The surface this binder covers, on an acyl-CoA thioesterase from Nonomuraea, is an exposed strand edge with a helix running beside it. The strand offers backbone hydrogen bonds, and the helix a mix of nonpolar and acidic side chains.

Target sequence: MVRFADIDSLGHVNNVRFLDYLEDARFEMFHLDPHRAGDGPFSSLVVAKHEIEYRRPLDFRAEPVRVETWVTEIRAVRFTLEHQILDDHDLYVTARSVIVAYDVKRGAPRRLNEDELAYLKRFAE

Starting design, a 67-residue minibinder: GEKKIRVTMTVKFKNDGRERPMTFTFEAENLEEANRITASIIKSVVASHDAGTKVIMENVFEEVDDE

Predicted structure:
């Protein structure tokens, strides 16, 4: 299993904020540029499913939380990410996301290419 | 250009099995817009729920064809 981003908490706590943390983790992991305009690696990904459990509230504090992200399943046109938001004491959120690669010209799922597969395997387990 | 995309988004909360699924259907001009709208919707939905909630979101993406 290969994982990580460390994301500092600014002390704001609600369920929307945790979604922001998960989005930031995916952005960091896949180097997605919000200004990307091409069909480069990891462009044209969609979230087919989120499964999110809000286990424990996070109160305002100076100490950061960690977001741990790894890949648990890789298929021909999709892959699964697992997330945890935690610190040394508690687990705040667990999440599972099914991500599908999409061919925007065909409007349909596409196969993950060799570069994408190799990258995902670095984070598998 | 790009094909329009119909998104059917289902959100449900697994807390004692009492919450009903919510379904949202919309059309987006492209995949990027579809992603932005689904992200906005799920954030709106979870903003009104307490800790201890399990949320499942599922999306179906379909090409919209005029033929």
């Amino acid at each position: 299993m290969v994982r990580f981003a460390d994301i500092d908490s600014l002390g704001h706590v609600n369920n929307v904020r945790f979604l922001d943390y998960l989005e930031d983790a995916r952005f960091e992991m896949f180097h997605l540029d919000p200004h990307r305009a091409g069909d480069g690696p990891f462009s044209s990904l969609v979230v087919a499913k989120h499964e999110i459990e809000y286990r424990r509230p996070l109160d305002f504090r100076a100490e950061p939380v960690r977001v741990e992200t790894w890949v648990t399943e890789i298929r021909a046109v999709r892959f699964t990410l697992e997330h945890q938001i935690l610190d040394d004491h508690d687990l705040y959120v667990t999440a599972r996301s099914v991500i599908v690669a999409y061919d925007v010209k065909r409007g349909a799922p596409r196969r993950l290419n060799e570069d994408e597969l190799a990258y995902l395997k670095r984070f598998a387990e | 250009g790009e094909k329009k995309i119909r998104v059917t988004m289902t959100v449900k909360f697994k807390n004692d099995g009492r919450e009903r699924p919510m379904t949202f259907t919309f059309e987006a001009e492209n995949l990027e817009e579809a992603n932005r709208i689904t992200a906005s919707i799920i954030k709106s939905v979870v903003a009104s729920h307490d800790a201890g909630t399990k949320v499942i979101m599922e999306n179906v993406f379909e090409e919209v064809d005029d033929e």

At the start, the binder's third strand and the loop before it pair with target A48, H50, I52 and Y54. The binder's first helix rests against target N15, V16 and L19, and its K43 forms salt bridges with target D20 and E23. All structures and binding effects here are computed, not measured. Each step alters the running best, the top design so far.

## Step 1: A51G

Once A51G is introduced, the binder is predicted to bind more tightly. This loop alanine only grazes target N15, Y54 and P57, and glycine makes no lasting contact, so contacts don't explain the gain. Glycine may let the loop turn more comfortably. The substitution is kept.

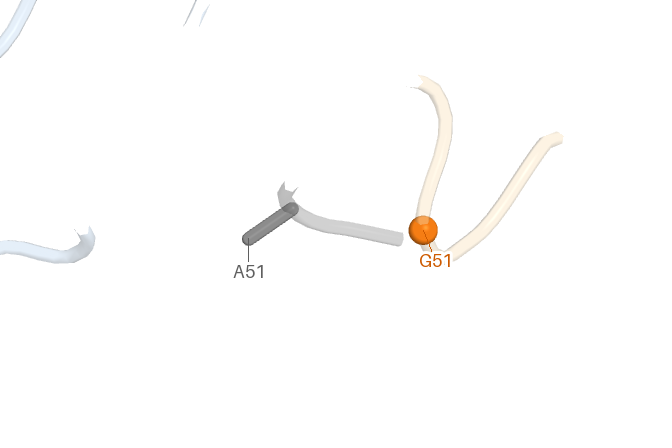
A51G, with no target residue near enough to draw; close-ups show old side chains in gray, new ones in orange and target residues in blue. Dashes in these pictures mark polar contacts in a single prediction; the discussion ignores those that don't recur across predictions.

## Step 2: E32F

The model says E32F strengthens the interface. The glutamate, in the binder's first helix, has no steady partner, whereas phenylalanine lies against target H35, R36 and A37. A large nonpolar side chain probably buries surface that glutamate leaves open. E32F joins the running best.

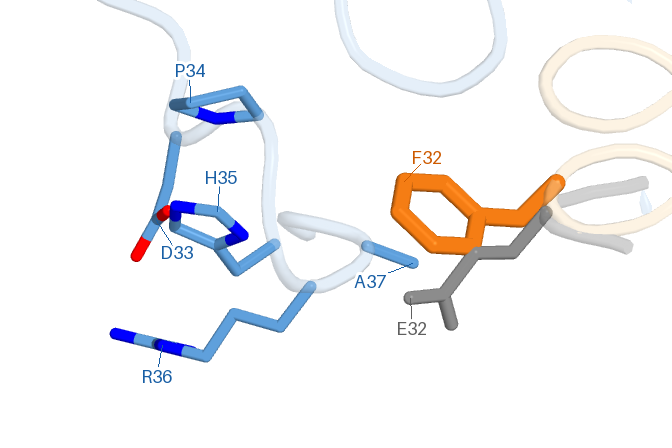
E32F beside the target stretch from D33 to A37.

## Step 3: G52V

Predicted binding verdict for G52V: improved. Glycine in this binder loop only brushes target N15 and Y54. Valine settles against Y54 while its backbone hydrogen-bonds to N15, which may anchor the loop. It is carried forward.

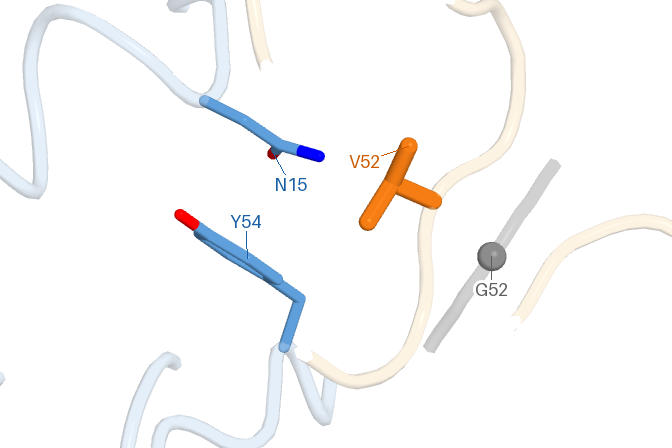
G52V with target N15 and Y54.

## Step 4: E63V

With E63V in place, predicted binding is neither tighter nor weaker. Near the end of the binder's third strand, a glancing contact with target R106 and G107 becomes packing against G107, and binder N59 gains contact with target A48. The running best stays unchanged.

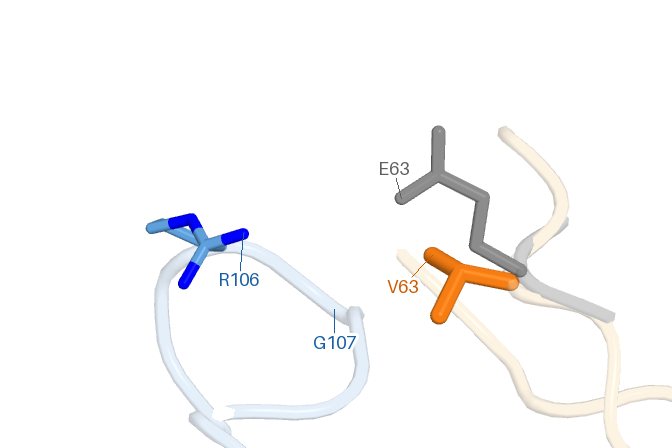
E63V with target R106 and G107.

## Step 5: L31F/N35L/M57T

The model says L31F/N35L/M57T weakens the interface. In the binder's helix, F31 keeps leucine's partners, but L35 touches target V47 instead of V46 and cannot make asparagine's hydrogen bond to the target L45 backbone. On the strand, T57 trades packing against target V47 and H50 for another hydrogen bond to the H50 backbone. No single substitution can be blamed, and all are dropped.

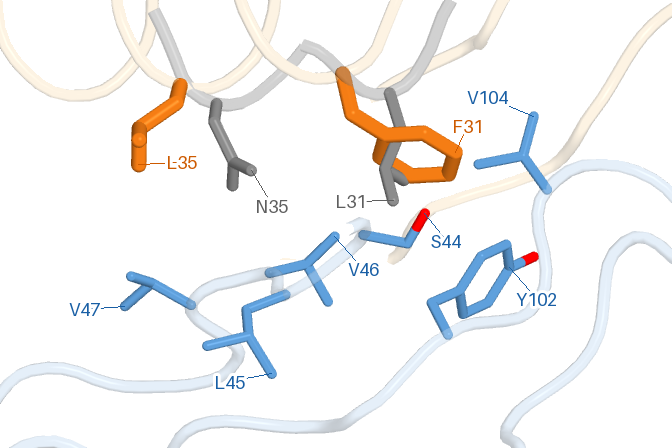
L31F/N35L with target S44 to V47, Y102 and V104.

## Step 6: M57S

Predicted binding verdict for M57S: steady. Serine keeps the strand's backbone pairing with target H50 but loses methionine's packing against target V47 and H50. Binder I42 now reaches H50, perhaps compensating. The running best retains methionine.

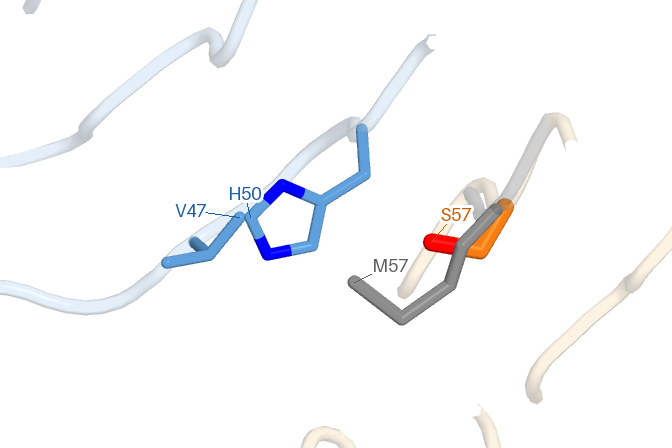
M57S with target V47 and H50.

## Step 7: E2R/I56L/E58M

Once E2R/I56L/E58M is introduced, predicted binding becomes far weaker. Binder loop residue 2 loses contact with target V104. On the strand, L56 touches target K49 as well as E51, while M58 still meets K49 but without a salt bridge. Binder F32 also shifts from target H35, R36 and A37 to S44, V46 and V104. These effects can't be separated, and the set is discarded.

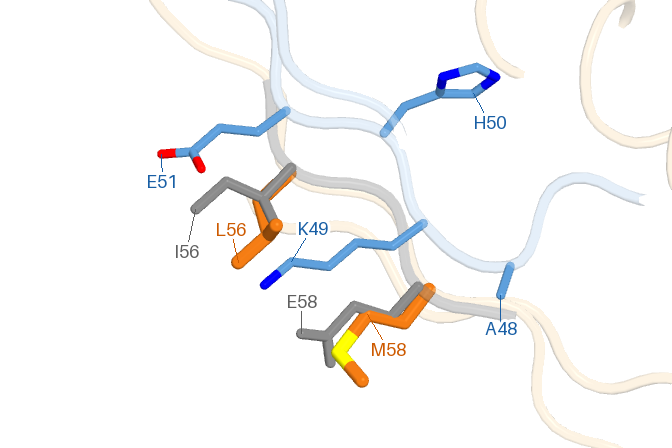
I56L/E58M with target A48 to E51.

## Step 8: E58D

The model says E58D leaves the interface about as strong. The shorter aspartate still touches target K49 but loses the salt bridge. That suggests the bridge is dispensable, at least while the position stays acidic. The binder keeps E58.

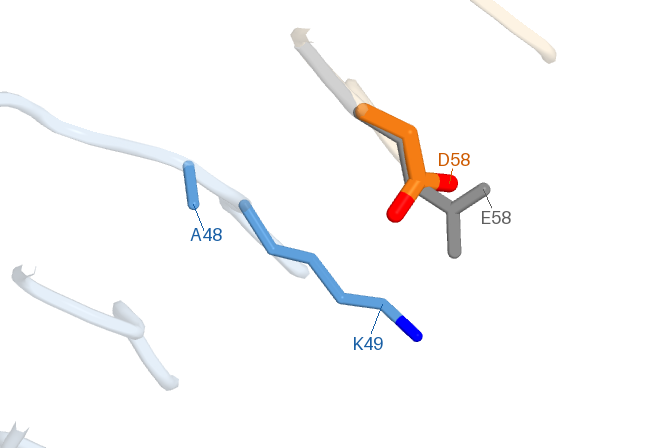
E58D with target A48 and K49.

## Step 9: E63T

Predicted binding verdict for E63T: steady. Like valine, threonine rests against target G107, which glutamate hardly reaches. That small contact seems to add little, and the substitution is not kept.

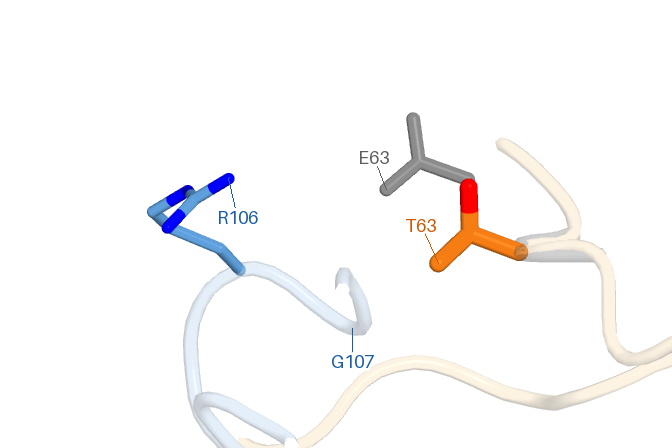
E63T with target R106 and G107.

## Step 10: F32V/V52E/T53F

With F32V/V52E/T53F, the binder is expected to bind more weakly. Its smaller V32 no longer reaches target H35, R36 and A37. Its E52 leaves target N15 and Y54 for R55, while F53 keeps the backbone pairing with Y54 and adds packing against N15 and Y54. Replacing two previously helpful residues plausibly outweighs the new contacts. None is retained.

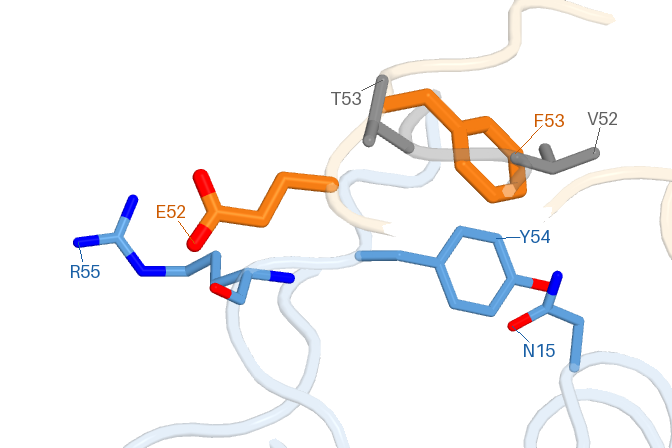
V52E/T53F with target N15, Y54 and R55.

## Step 11: E2D

According to the model, E2D leaves interface strength about the same. Aspartate preserves the loop's contact with target V104 and adds a salt bridge to target K105. Such pairs often gain little when water competes for both charges, which may apply here. E2 stays.

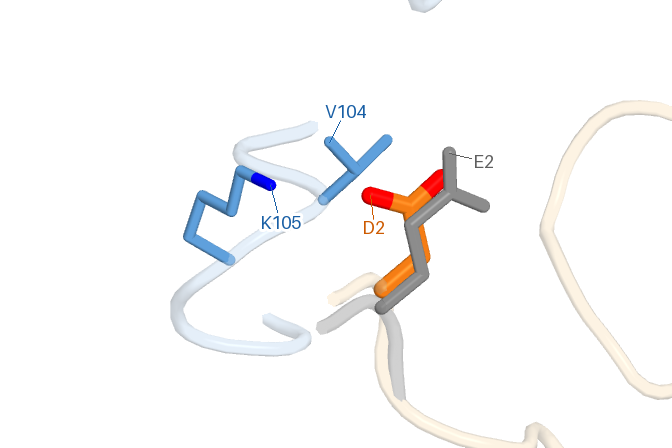
E2D with target V104 and K105.

## Step 12: I56V

Predicted binding verdict for I56V: steady. Both branched side chains suit a strand and lean on target E51, so isoleucine's extra carbon appears unimportant. The running best is unchanged.

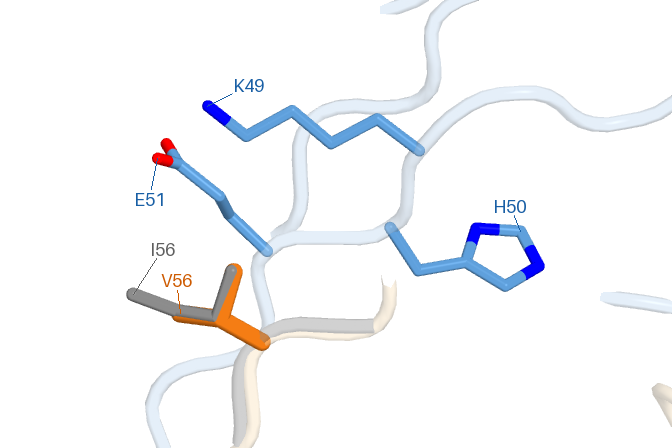
I56V with target K49, H50 and E51.

## Step 13: F32M

Once F32M is introduced, modelled binding is neither tighter nor weaker. Methionine gives up target H35, R36 and A37 and only skims S43, L45 and V46, while binder N35 loses its hydrogen bond to target L45. The contacts don't explain why this is tolerated. F32 remains.

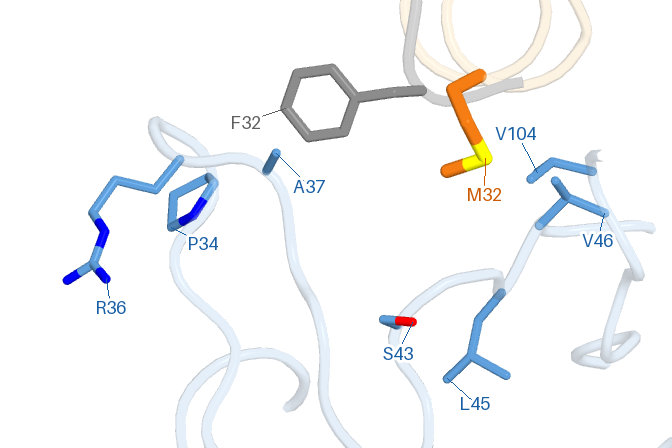
F32M with target residues including R36, A37, S43, L45 and V46.

## Step 14: V55N

The model says V55N weakens the interface. Backbone pairing with target I52 survives, and asparagine even adds packing and a hydrogen bond to target Y54, although binder F32 loses target H35. Asparagine favors strands less than valine does and is costlier to pull out of water, either of which could explain the result. V55 stays.

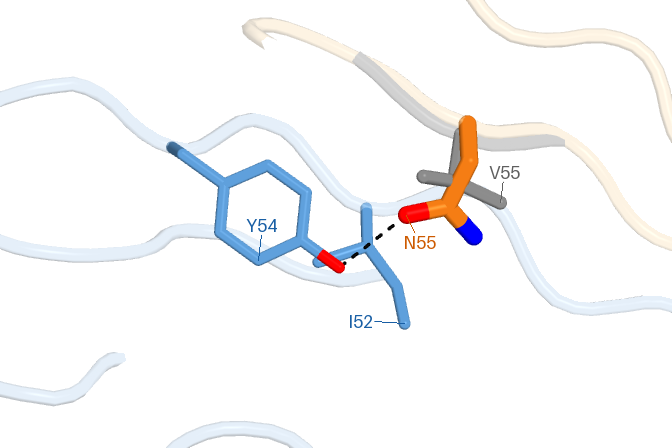
V55N with target I52 and Y54.

## Step 15: A39E

Predicted binding verdict for A39E: steady. Alanine in the binder's helix scarcely reaches target E23. Glutamate forms a salt bridge with target R26 and a hydrogen bond with target H50, but also brings its negative charge close to E23. Attraction and repulsion may cancel, and the substitution is set aside.

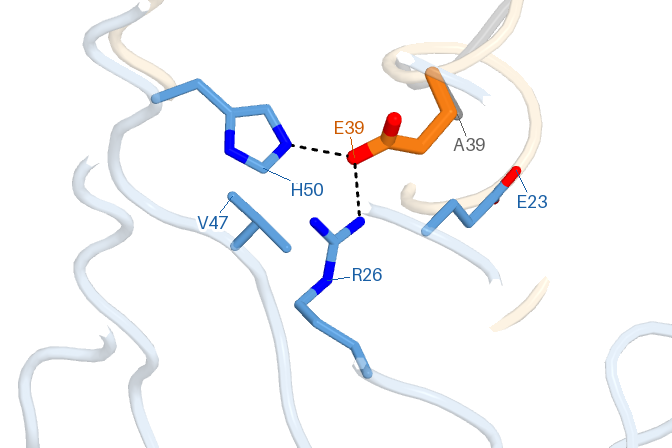
A39E with target E23, R26, V47 and H50.

## Step 16: E63A

With E63A in place, computed binding is about the same. Alanine meets target G107, as valine and threonine do. Elsewhere, binder F61 gains a backbone hydrogen bond to target Y102, while binder N35 loses its bond to target L45. The running best stands.

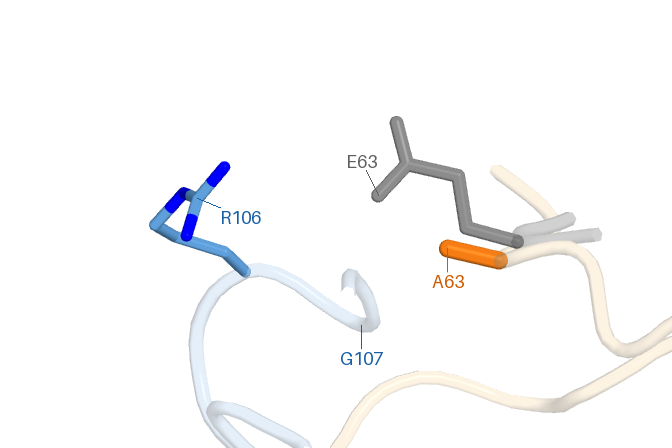
E63A with target R106 and G107.

## Step 17: A39F/M57S/E63V

The model says A39F/M57S/E63V strengthens the interface. Where alanine made little contact, binder F39 lies against target L19, E23 and H50. S57 sheds methionine's packing but keeps the backbone pairing, and V63 now contacts target Y102, V104 and G107. Binder F32 exchanges target H35 and R36 for F27 and P34.

M57S and E63V are each neutral alone, which points to F39 filling space between the target's helix and strand without glutamate's charge conflict. A39F is not tested alone, however, and may depend on its companions. All three are carried forward.

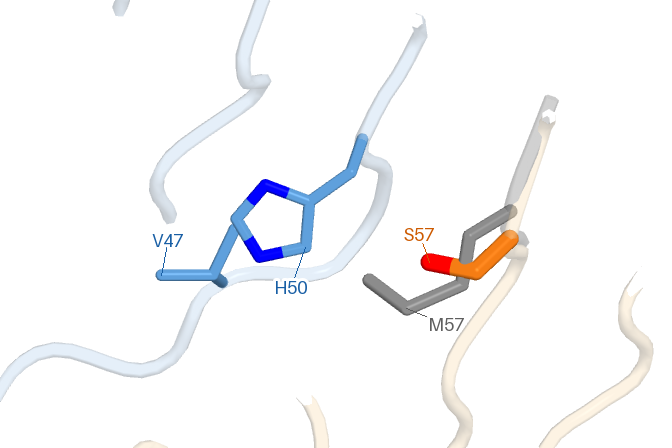
M57S, one of this step's substitutions, with target V47 and H50.

## Step 18: V63L

Predicted binding verdict for V63L: steady. Leucine holds on to target G107 but loses Y102 and V104, another sign that packing at this end of the strand matters little. V63 is retained.

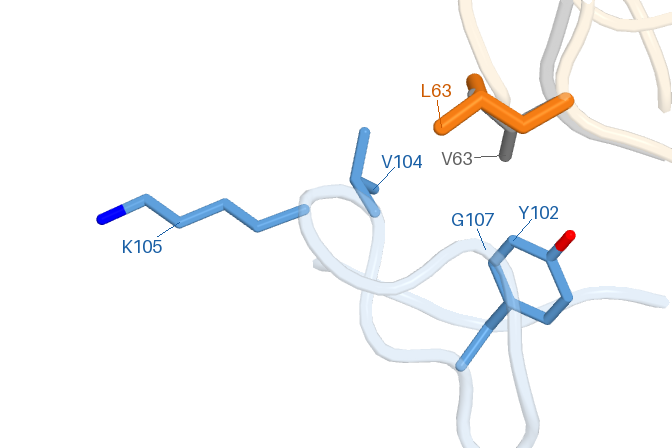
V63L with target Y102, V104, K105 and G107.

## Step 19: F61P

Once F61P is introduced, predicted binding is neither tighter nor weaker. Proline keeps contact with target V46 and swaps V47 for Y102. It usually disrupts strands, but may be tolerated here because it lies beyond the stretch that pairs with the target's strand edge. F61 stays.

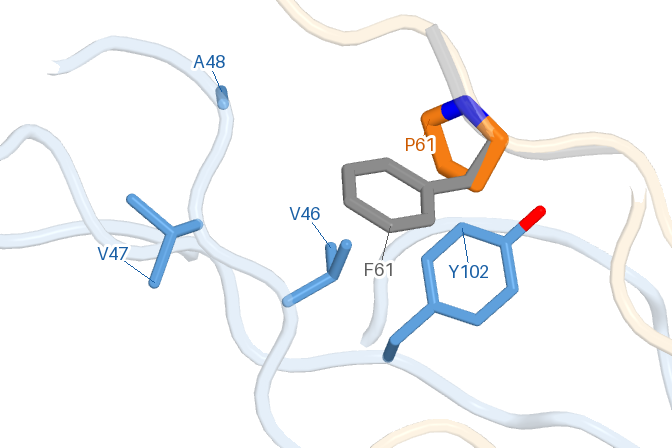
F61P with target V46, V47, A48 and Y102.

## The final design

The overall best is the design from step 17, carrying E32F/A39F/A51G/G52V/M57S/E63V. It is predicted to bind far better than the start, with a confidently modelled interface.

Final sequence: GEKKIRVTMTVKFKNDGRERPMTFTFEAENLFEANRITFSIIKSVVASHDGVTKVISENVFEVVDDE

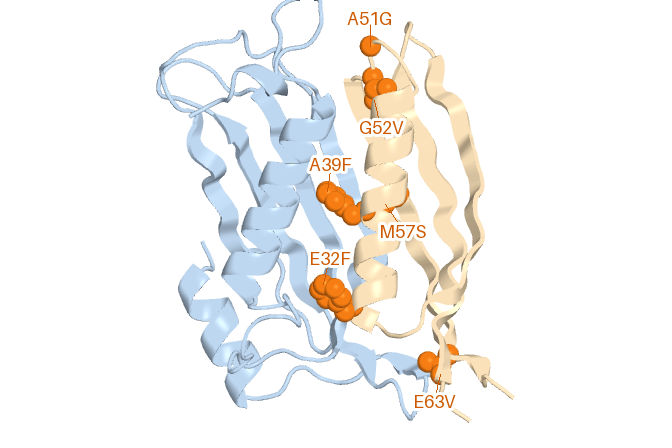
The final complex, with the target pale blue, the binder pale orange and side chains that differ from the start as orange spheres.

## What this target wants from a binder

The predictions favor a strand that pairs with the target's open edge: binder positions 53, 55, 57 and 59 make backbone hydrogen bonds to target Y54, I52, H50 and A48. Valine suits position 55 better than asparagine, while 57 can be as small as serine. In the preceding binder loop, glycine is favored at 51 and valine at 52.

On the binder's helix, the predictions favor large nonpolar side chains: phenylalanine or methionine at 32 and, alongside S57 and V63, phenylalanine at 39. Binder L31, I42 and V46 add packing, N35 hydrogen-bonds to the target backbone, and K43 pairs with target D20 and E23, though none of these five is varied alone.

Extra polar contacts are no guarantee of progress: new salt bridges from binder positions 2 and 39 bring no predicted gain. Single substitutions at 56, 58, 61 and 63 also change little. The changes to avoid are V55N and the combinations L31F/N35L/M57T, F32V/V52E/T53F and especially E2R/I56L/E58M, whose predicted losses cannot be pinned on any one member.